The target is soluble cytochrome b562 from Enterobacterales, a small helical bundle protein. The site lies along its helices and includes nonpolar, polar and charged side chains.

Target sequence: MKDKNIDSFKKDLSSFKQSAQEAQRTSVTGNDKATFDSGMKQLLDEVNVVEATAEQKGLAPAQQEAKKLRDIMAQFHTKLGV

The starting design is a minibinder of 73 residues that meets the site with two helices.

Starting sequence: SMETHAALLKIAVDVISDLIEALSYKVRKQEAAGDDPKSVEQIKKAIRKFKALRKKQRKEIKQLEKDIAAANS

Predicted complex (target, then binder):
């Protein structure tokens, strides 16, 4: 369970999660609110899965799980029209 | 491994870049609509935090790549 690279990665994920949670709390108004809220929730849920995977299974399985983050962001961009 | 850590950070950098783009789009839309400046500033603050995090992670990637190259020499 103890790997310095895993510990460093978990620290990086924690910083990312904090920043994403702050973005989630920003002014979310207008017709985009539901889409933005759903996309941010989906992103943070998957980050939690990646973090748990790294802790339980190691960095290589976490890397495979993390590829889903790219798909989530692609869907988020499409729904927002960016 | 250092290679896997670098690969994960690269995914994080890509995701952060996508978030910055989405948030920047939201800023432009809200400014054009004349929305509350405090709300727009909160989004801009989030963008600045993601840009700082991406810069830190890009630096970590470069250091990992340097360490990998040294280990393989």
């Amino acid at each position: 369970m103890k790997d310095k690279n895993i510990d460093s990665f978990k620290k990086d994920l924690s910083s990312f999660k904090q920043s994403a949670q702050e973005a989630q709390r920003t002014s979310v108004t207008g017709n985009d609110k539901a889409t933005f809220d759903s996309g941010m929730k989906q992103l943070l849920d998957e980050v939690n899965v990646v973090e748990a995977t790294a802790e339980q299974k190691g960095l290589a399985p976490a890397q495979q799980e993390a590829k889903k983050l790219r798909d989530i962001m692609a869907q988020f961009h499409t729904k927002l029209g960016v | 491994s250092m290679e896997t850590h670098a690969a994960l950070l690269k995914i994080a950098v890509d995701v952060i870049s996508d978030l910055i783009e989405a948030l920047s789009y939201k800023v432009r839309k809200q400014e054009a609509a004349g929305d509350d400046p405090k709300s727009v500033e909160q989004i801009k603050k989030a963008i600045r935090k993601f840009k700082a995090l991406r810069k830190k992670q890009r630096k970590e990637i470069k250091q990992l790549e340097k360490d990998i190259a040294a280990a393989n020499s």

Nothing here is measured in a lab: structures and outcomes alike are computed predictions.

Trial 1 makes the replacement Q57->F in the binder's second helix. The predicted outcome is a gain of affinity. Glutamine only grazes target D12, whereas phenylalanine rests against it, and binder Y25 and K26 pick up contacts with target L80 and F36, respectively. The ring probably covers this surface more fully than a flexible amide does. This variant becomes the best design so far.

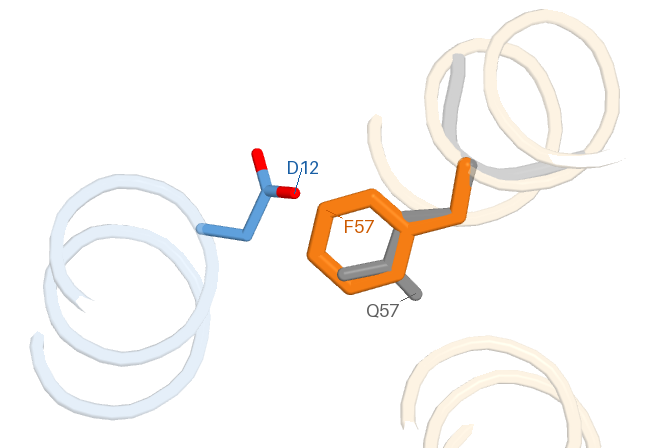
Q57->F beside target D12, with the old side chain in gray, the new one in orange and the target in blue. These views use one predicted model apiece and draw its polar contacts as dashes; the description keeps to bonds found in a majority of the models.

With F57->H in place in trial 2, the target is predicted to be engaged far worse than by the best design so far. Histidine still meets target D12, and binder K56 gains a salt bridge to that aspartate, but binder Y25 loses its packing and hydrogen bond with target L80. A ring alone seems insufficient, and the greasier character of phenylalanine may matter. F57 stays.

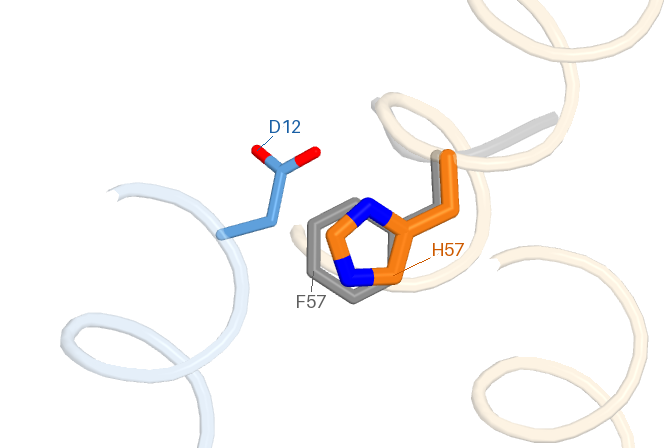
F57->H beside target D12.

In trial 3, the model estimates that H5->N, early in the first helix, leaves binding about the same. Histidine hydrogen bonds to target N5 and lies against target N5, S8 and F9. Asparagine keeps only the packing with target N5, so the other contacts appear to add little. H5 is retained.

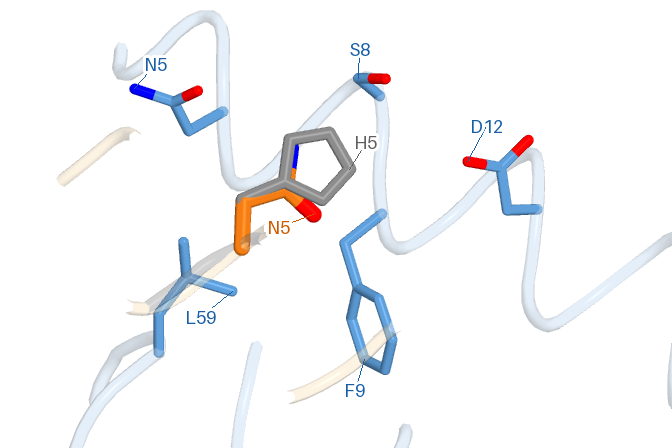
H5->N with target N5, S8, F9, D12 and L59.

Trial 4 is D18->R, in the first helix. The predicted outcome is essentially no change in affinity. Both side chains lie against target M73 and H77, and a hydrogen bond to H77 involving the backbone persists, although binder Y25 loses its packing with target L80. The contacts at position 18 apparently do not depend on the sign of its charge. D18 stays.

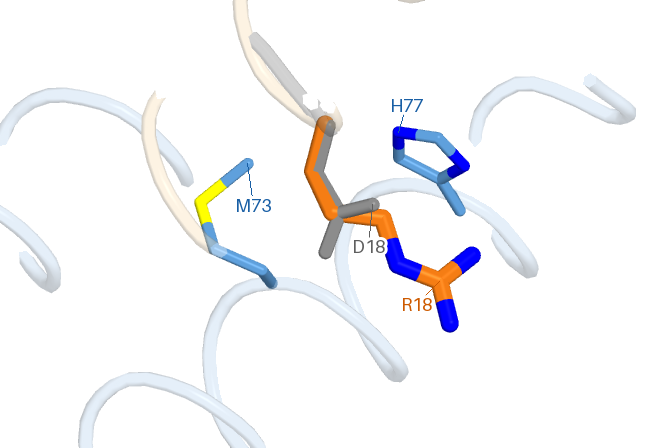
D18->R with target M73 and H77.

With E60->R in the second helix, trial 5 is expected to engage the target less well. Glutamate sits near the like charge of target D12, while arginine forms a salt bridge with it and a hydrogen bond to target S8. That looks attractive, but binder H5 leaves target N5 for D12, and binder Y25 loses its hydrogen bond to the backbone of target L80. These shifts may outweigh the new charge pair, though the contacts do not settle the matter. E60 is kept.

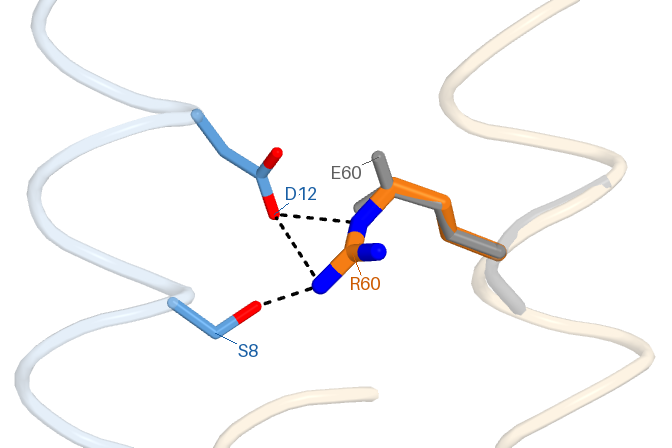
E60->R with target S8 and D12.

In trial 6, the model estimates that A12->L, in the first helix, greatly boosts binding. Alanine makes no lasting contact with the target, whereas leucine reaches target L13 and F16. Elsewhere, binder H5 gains a hydrogen bond to target D12 and binder K26 meets target V28, while binder Y25 parts from target L80. The likely reason for the gain is that leucine fills an empty nonpolar space and shields it from water. The best design so far now carries Q57->F + A12->L.

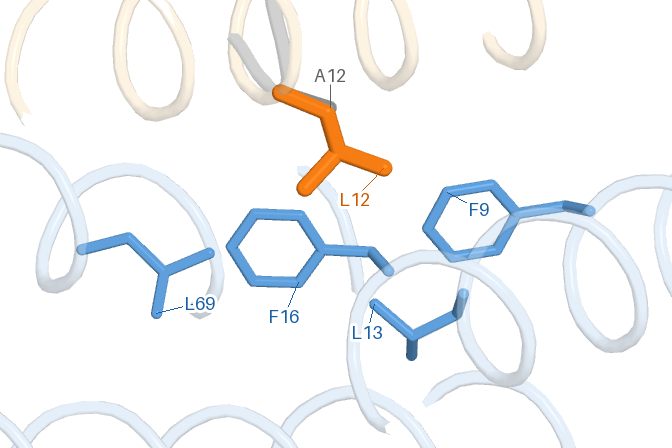
A12->L with target F9, L13, F16 and L69.

Trial 7 is Y25->F, farther along the first helix. The predicted outcome is about the same affinity. Either ring rests on target V82, which suggests that the tyrosine hydroxyl is dispensable in this design. Y25 remains.

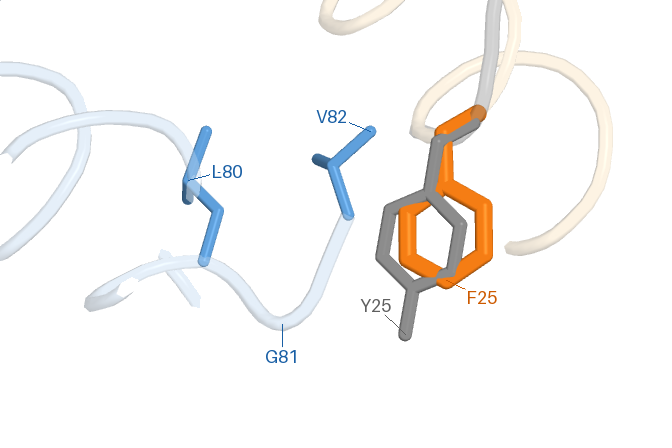
Y25->F with target L80, G81 and V82.

With L8->K in the first helix, trial 8 is modelled as binding far worse. Leucine nestles among target F9, L59, A62 and Q63, and lysine touches the same residues. The difference is probably chemical: a charged amine is costly to withdraw from water, and this largely nonpolar pocket offers no acidic partner in return. L8 is kept.

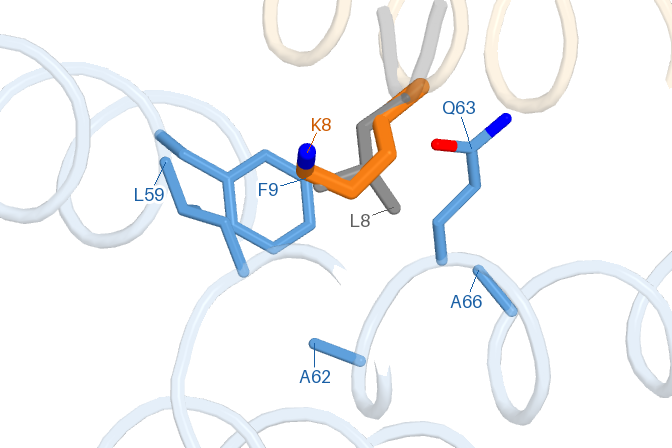
L8->K with target F9, L59, A62, Q63 and A66.

In trial 9, the model estimates that I43->Q, in the second helix, diminishes binding. Isoleucine only brushes target T26, and glutamine is similarly loose against target T26 and S27, while binder Q30 gains a hydrogen bond to target T29. These contacts do not explain the loss. I43, which may help hold the binder's own helices together, stays.

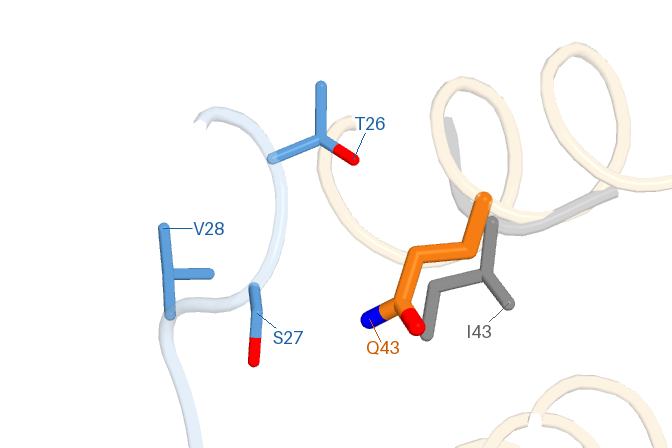
I43->Q with target T26, S27 and V28.

Trial 10 is L19->F, in the first helix. The predicted outcome is a loss of affinity. Leucine fits against target F16, M40, L43 and M73. Phenylalanine keeps these neighbors and adds target A20, but binder F50 loses touch with target A23. The larger ring may crowd a space that is already well filled, so L19 is retained.

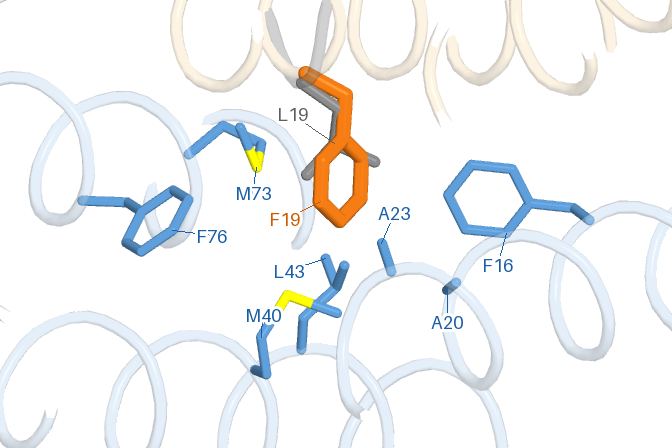
L19->F with target F16, A20, A23, M40, L43, M73 and F76.

With L8->W in place in trial 11, predicted binding is far weaker than for the best design so far. Tryptophan keeps leucine's contacts with target F9 and Q63 but gives up L59 and A62. Nearby, binder T4 separates from target L59 and binder H5 from target N5. The indole seems too bulky for the pocket and may lever the start of the helix away. Together with the lysine result, this suggests that both size and polarity matter here. L8 stays.

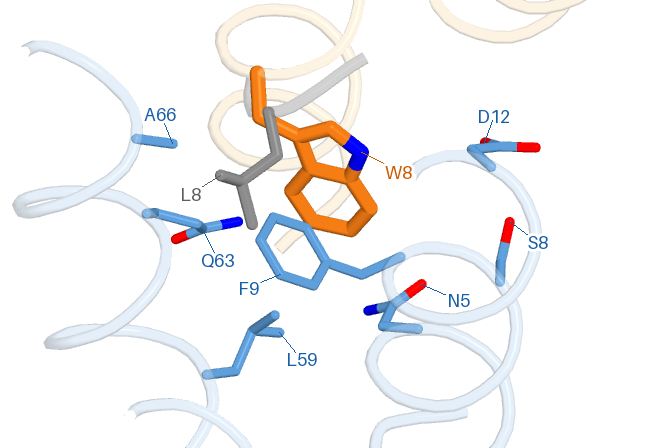
L8->W with target N5, S8, F9, D12, L59, Q63 and A66.

In trial 12, the model estimates that Y25->R weakens binding. Tyrosine lies against target V82, whereas arginine loses that contact and only skims target G81. A flexible, charged side chain is probably a poorer cover for valine than a flat ring. Y25 is kept.

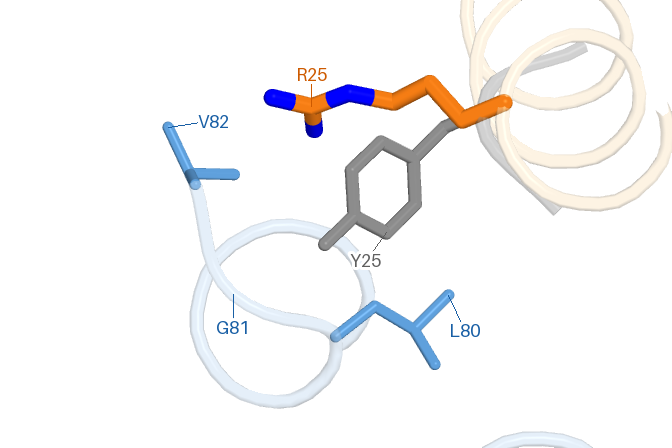
Y25->R with target L80, G81 and V82.

Trial 13 is H5->F. The predicted outcome is no appreciable change in affinity. Phenylalanine preserves the packing against target N5, S8 and F9 but cannot make histidine's hydrogen bonds to target N5 and D12. Such bonds may bring little net benefit where water can take their place, a reading that also fits the earlier asparagine variant. H5 remains.

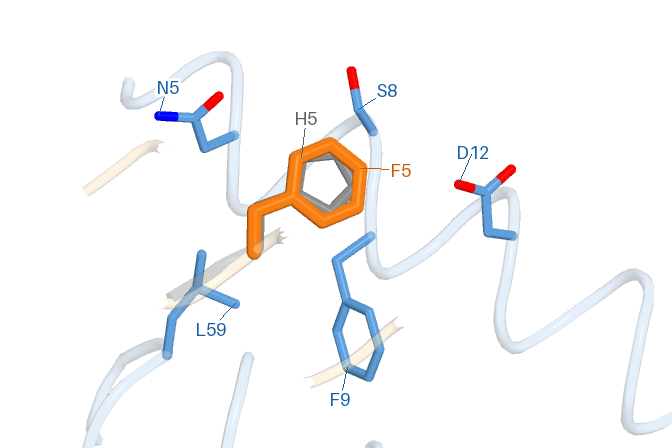
H5->F with target N5, S8, F9, D12 and L59.

With E21->D in the first helix, trial 14 is expected to engage the target about as well as the best design so far. Aspartate is shorter by a methylene group, yet it keeps the charge and still touches target H77. The extra reach seems unnecessary, but shortening brings no advantage, and E21 stays.

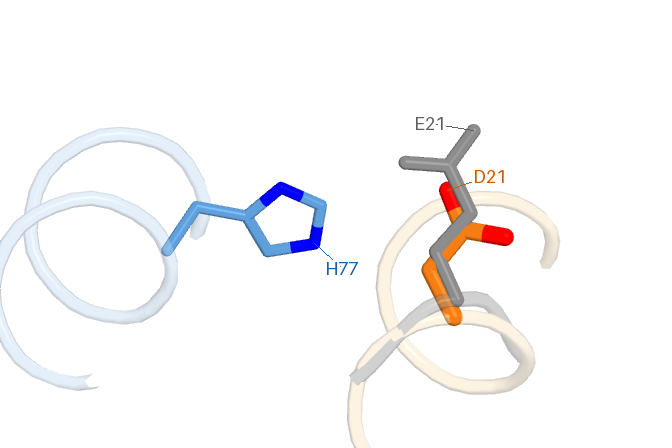
E21->D beside target H77.

In trial 15, the model estimates that K49->R, in the second helix, leaves binding much as it is. Lysine and arginine each lie along target E22 and form a salt bridge with it, so either positive group appears to serve. K49 is retained.

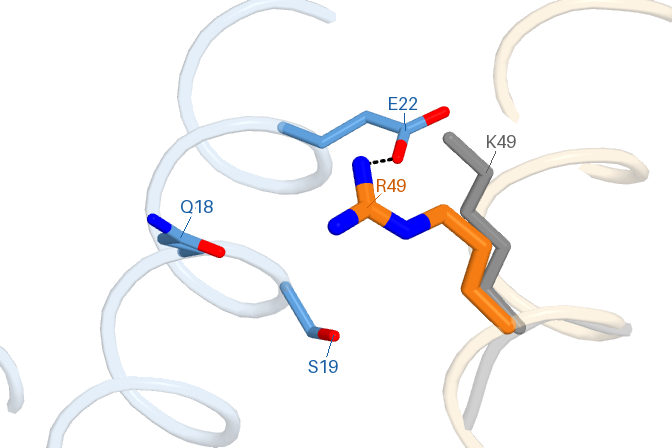
K49->R with target Q18, S19 and E22.

Trial 16 is L53->F, one turn farther along the second helix. The predicted outcome is a large loss of affinity. Leucine sits against target S15 and F16, and phenylalanine extends to target S19 as well. Among several shifts elsewhere, binder L12 exchanges target F16 for F9, and binder H5 loses its contacts with target S8 and D12. The added bulk plausibly disturbs the way both helices close around target F16. L53 stays.

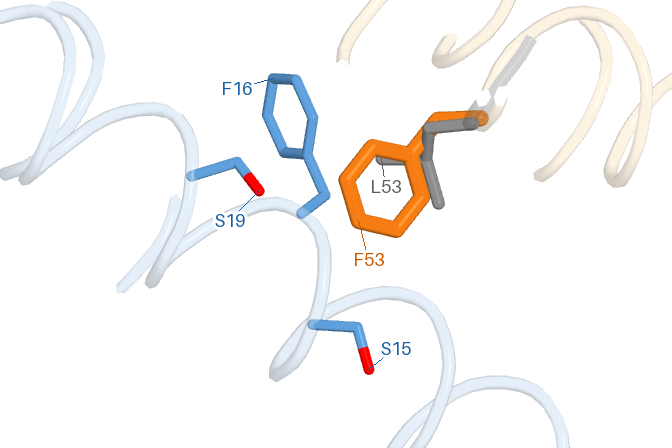
L53->F with target S15, F16 and S19.

With Y25->K in place in trial 17, the target is predicted to be held less well. Lysine still reaches target V82, as tyrosine does, but binder E21 loses contact with target H77. Since arginine also falls short and phenylalanine does not, position 25 seems to prefer an aromatic ring to a long, positively charged chain. Y25 is kept.

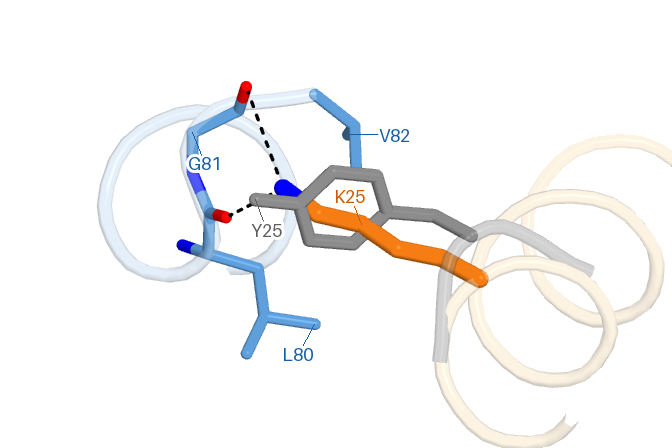
Y25->K with target L80, G81 and V82.

In trial 18, the model estimates that F50->Y, in the second helix, sharply diminishes binding. Phenylalanine lies across target F16, S19, A20 and A23. Tyrosine hydrogen bonds to the backbone of target S19 and A20 but loses the packing against F16 and A20. Accommodating the hydroxyl probably pulls the ring out of a snug seat, at a cost the new bonds do not repay. F50 remains.

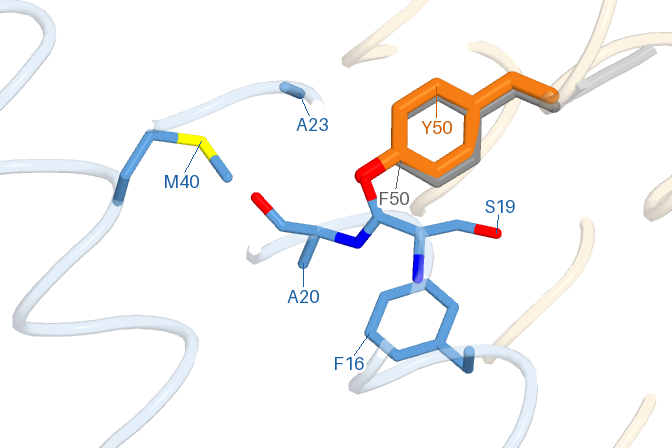
F50->Y with target F16, S19, A20, A23 and M40.

The best design overall is that of trial 6, carrying Q57->F + A12->L. It is predicted to bind far better than the starting design, and its interface is modelled with confidence.

Final sequence: SMETHAALLKILVDVISDLIEALSYKVRKQEAAGDDPKSVEQIKKAIRKFKALRKKFRKEIKQLEKDIAAANS

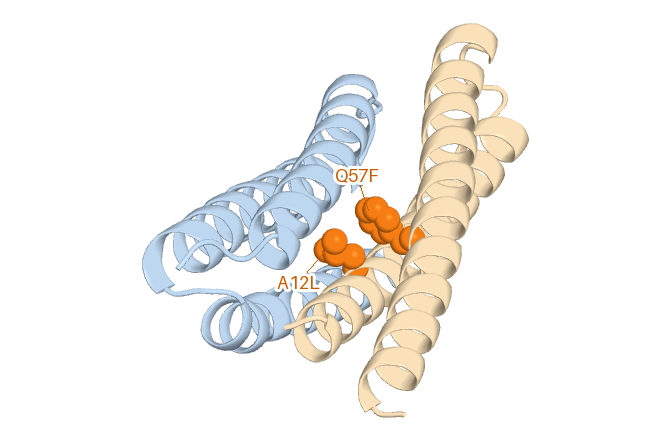
The whole final complex, with the target in pale blue, the binder in pale orange and the side chains from Q57->F + A12->L as orange spheres.

Against this target, the predictions favor a closely fitted nonpolar face centered on target F16. Binder L12, V15, I16 and L19 approach it from the first helix, and F50, L53 and F57 from the second, while binder L8 occupies the pocket beside target F9 and L59. Among the side chains compared, leucine is preferred at binder positions 8, 12, 19 and 53, and phenylalanine at 50 and 57. Toward the edges, the predictions favor an aromatic ring at binder position 25 against target V82 and, for less clear reasons, isoleucine at 43 and glutamate at 60. Binder position 49 pairs with target E22 through either lysine or arginine, and binder positions 5, 18 and 21 tolerate the replacements tried.

The changes to avoid in the binder, according to these predictions, are positive charge at 8 or 25, extra bulk at 8, 19 or 53, and more polar rings at 50 or 57. A larger side chain appears to help where it fills vacant space, and a new hydrogen bond or salt bridge is no assurance of better predicted binding when it disturbs the surrounding fit.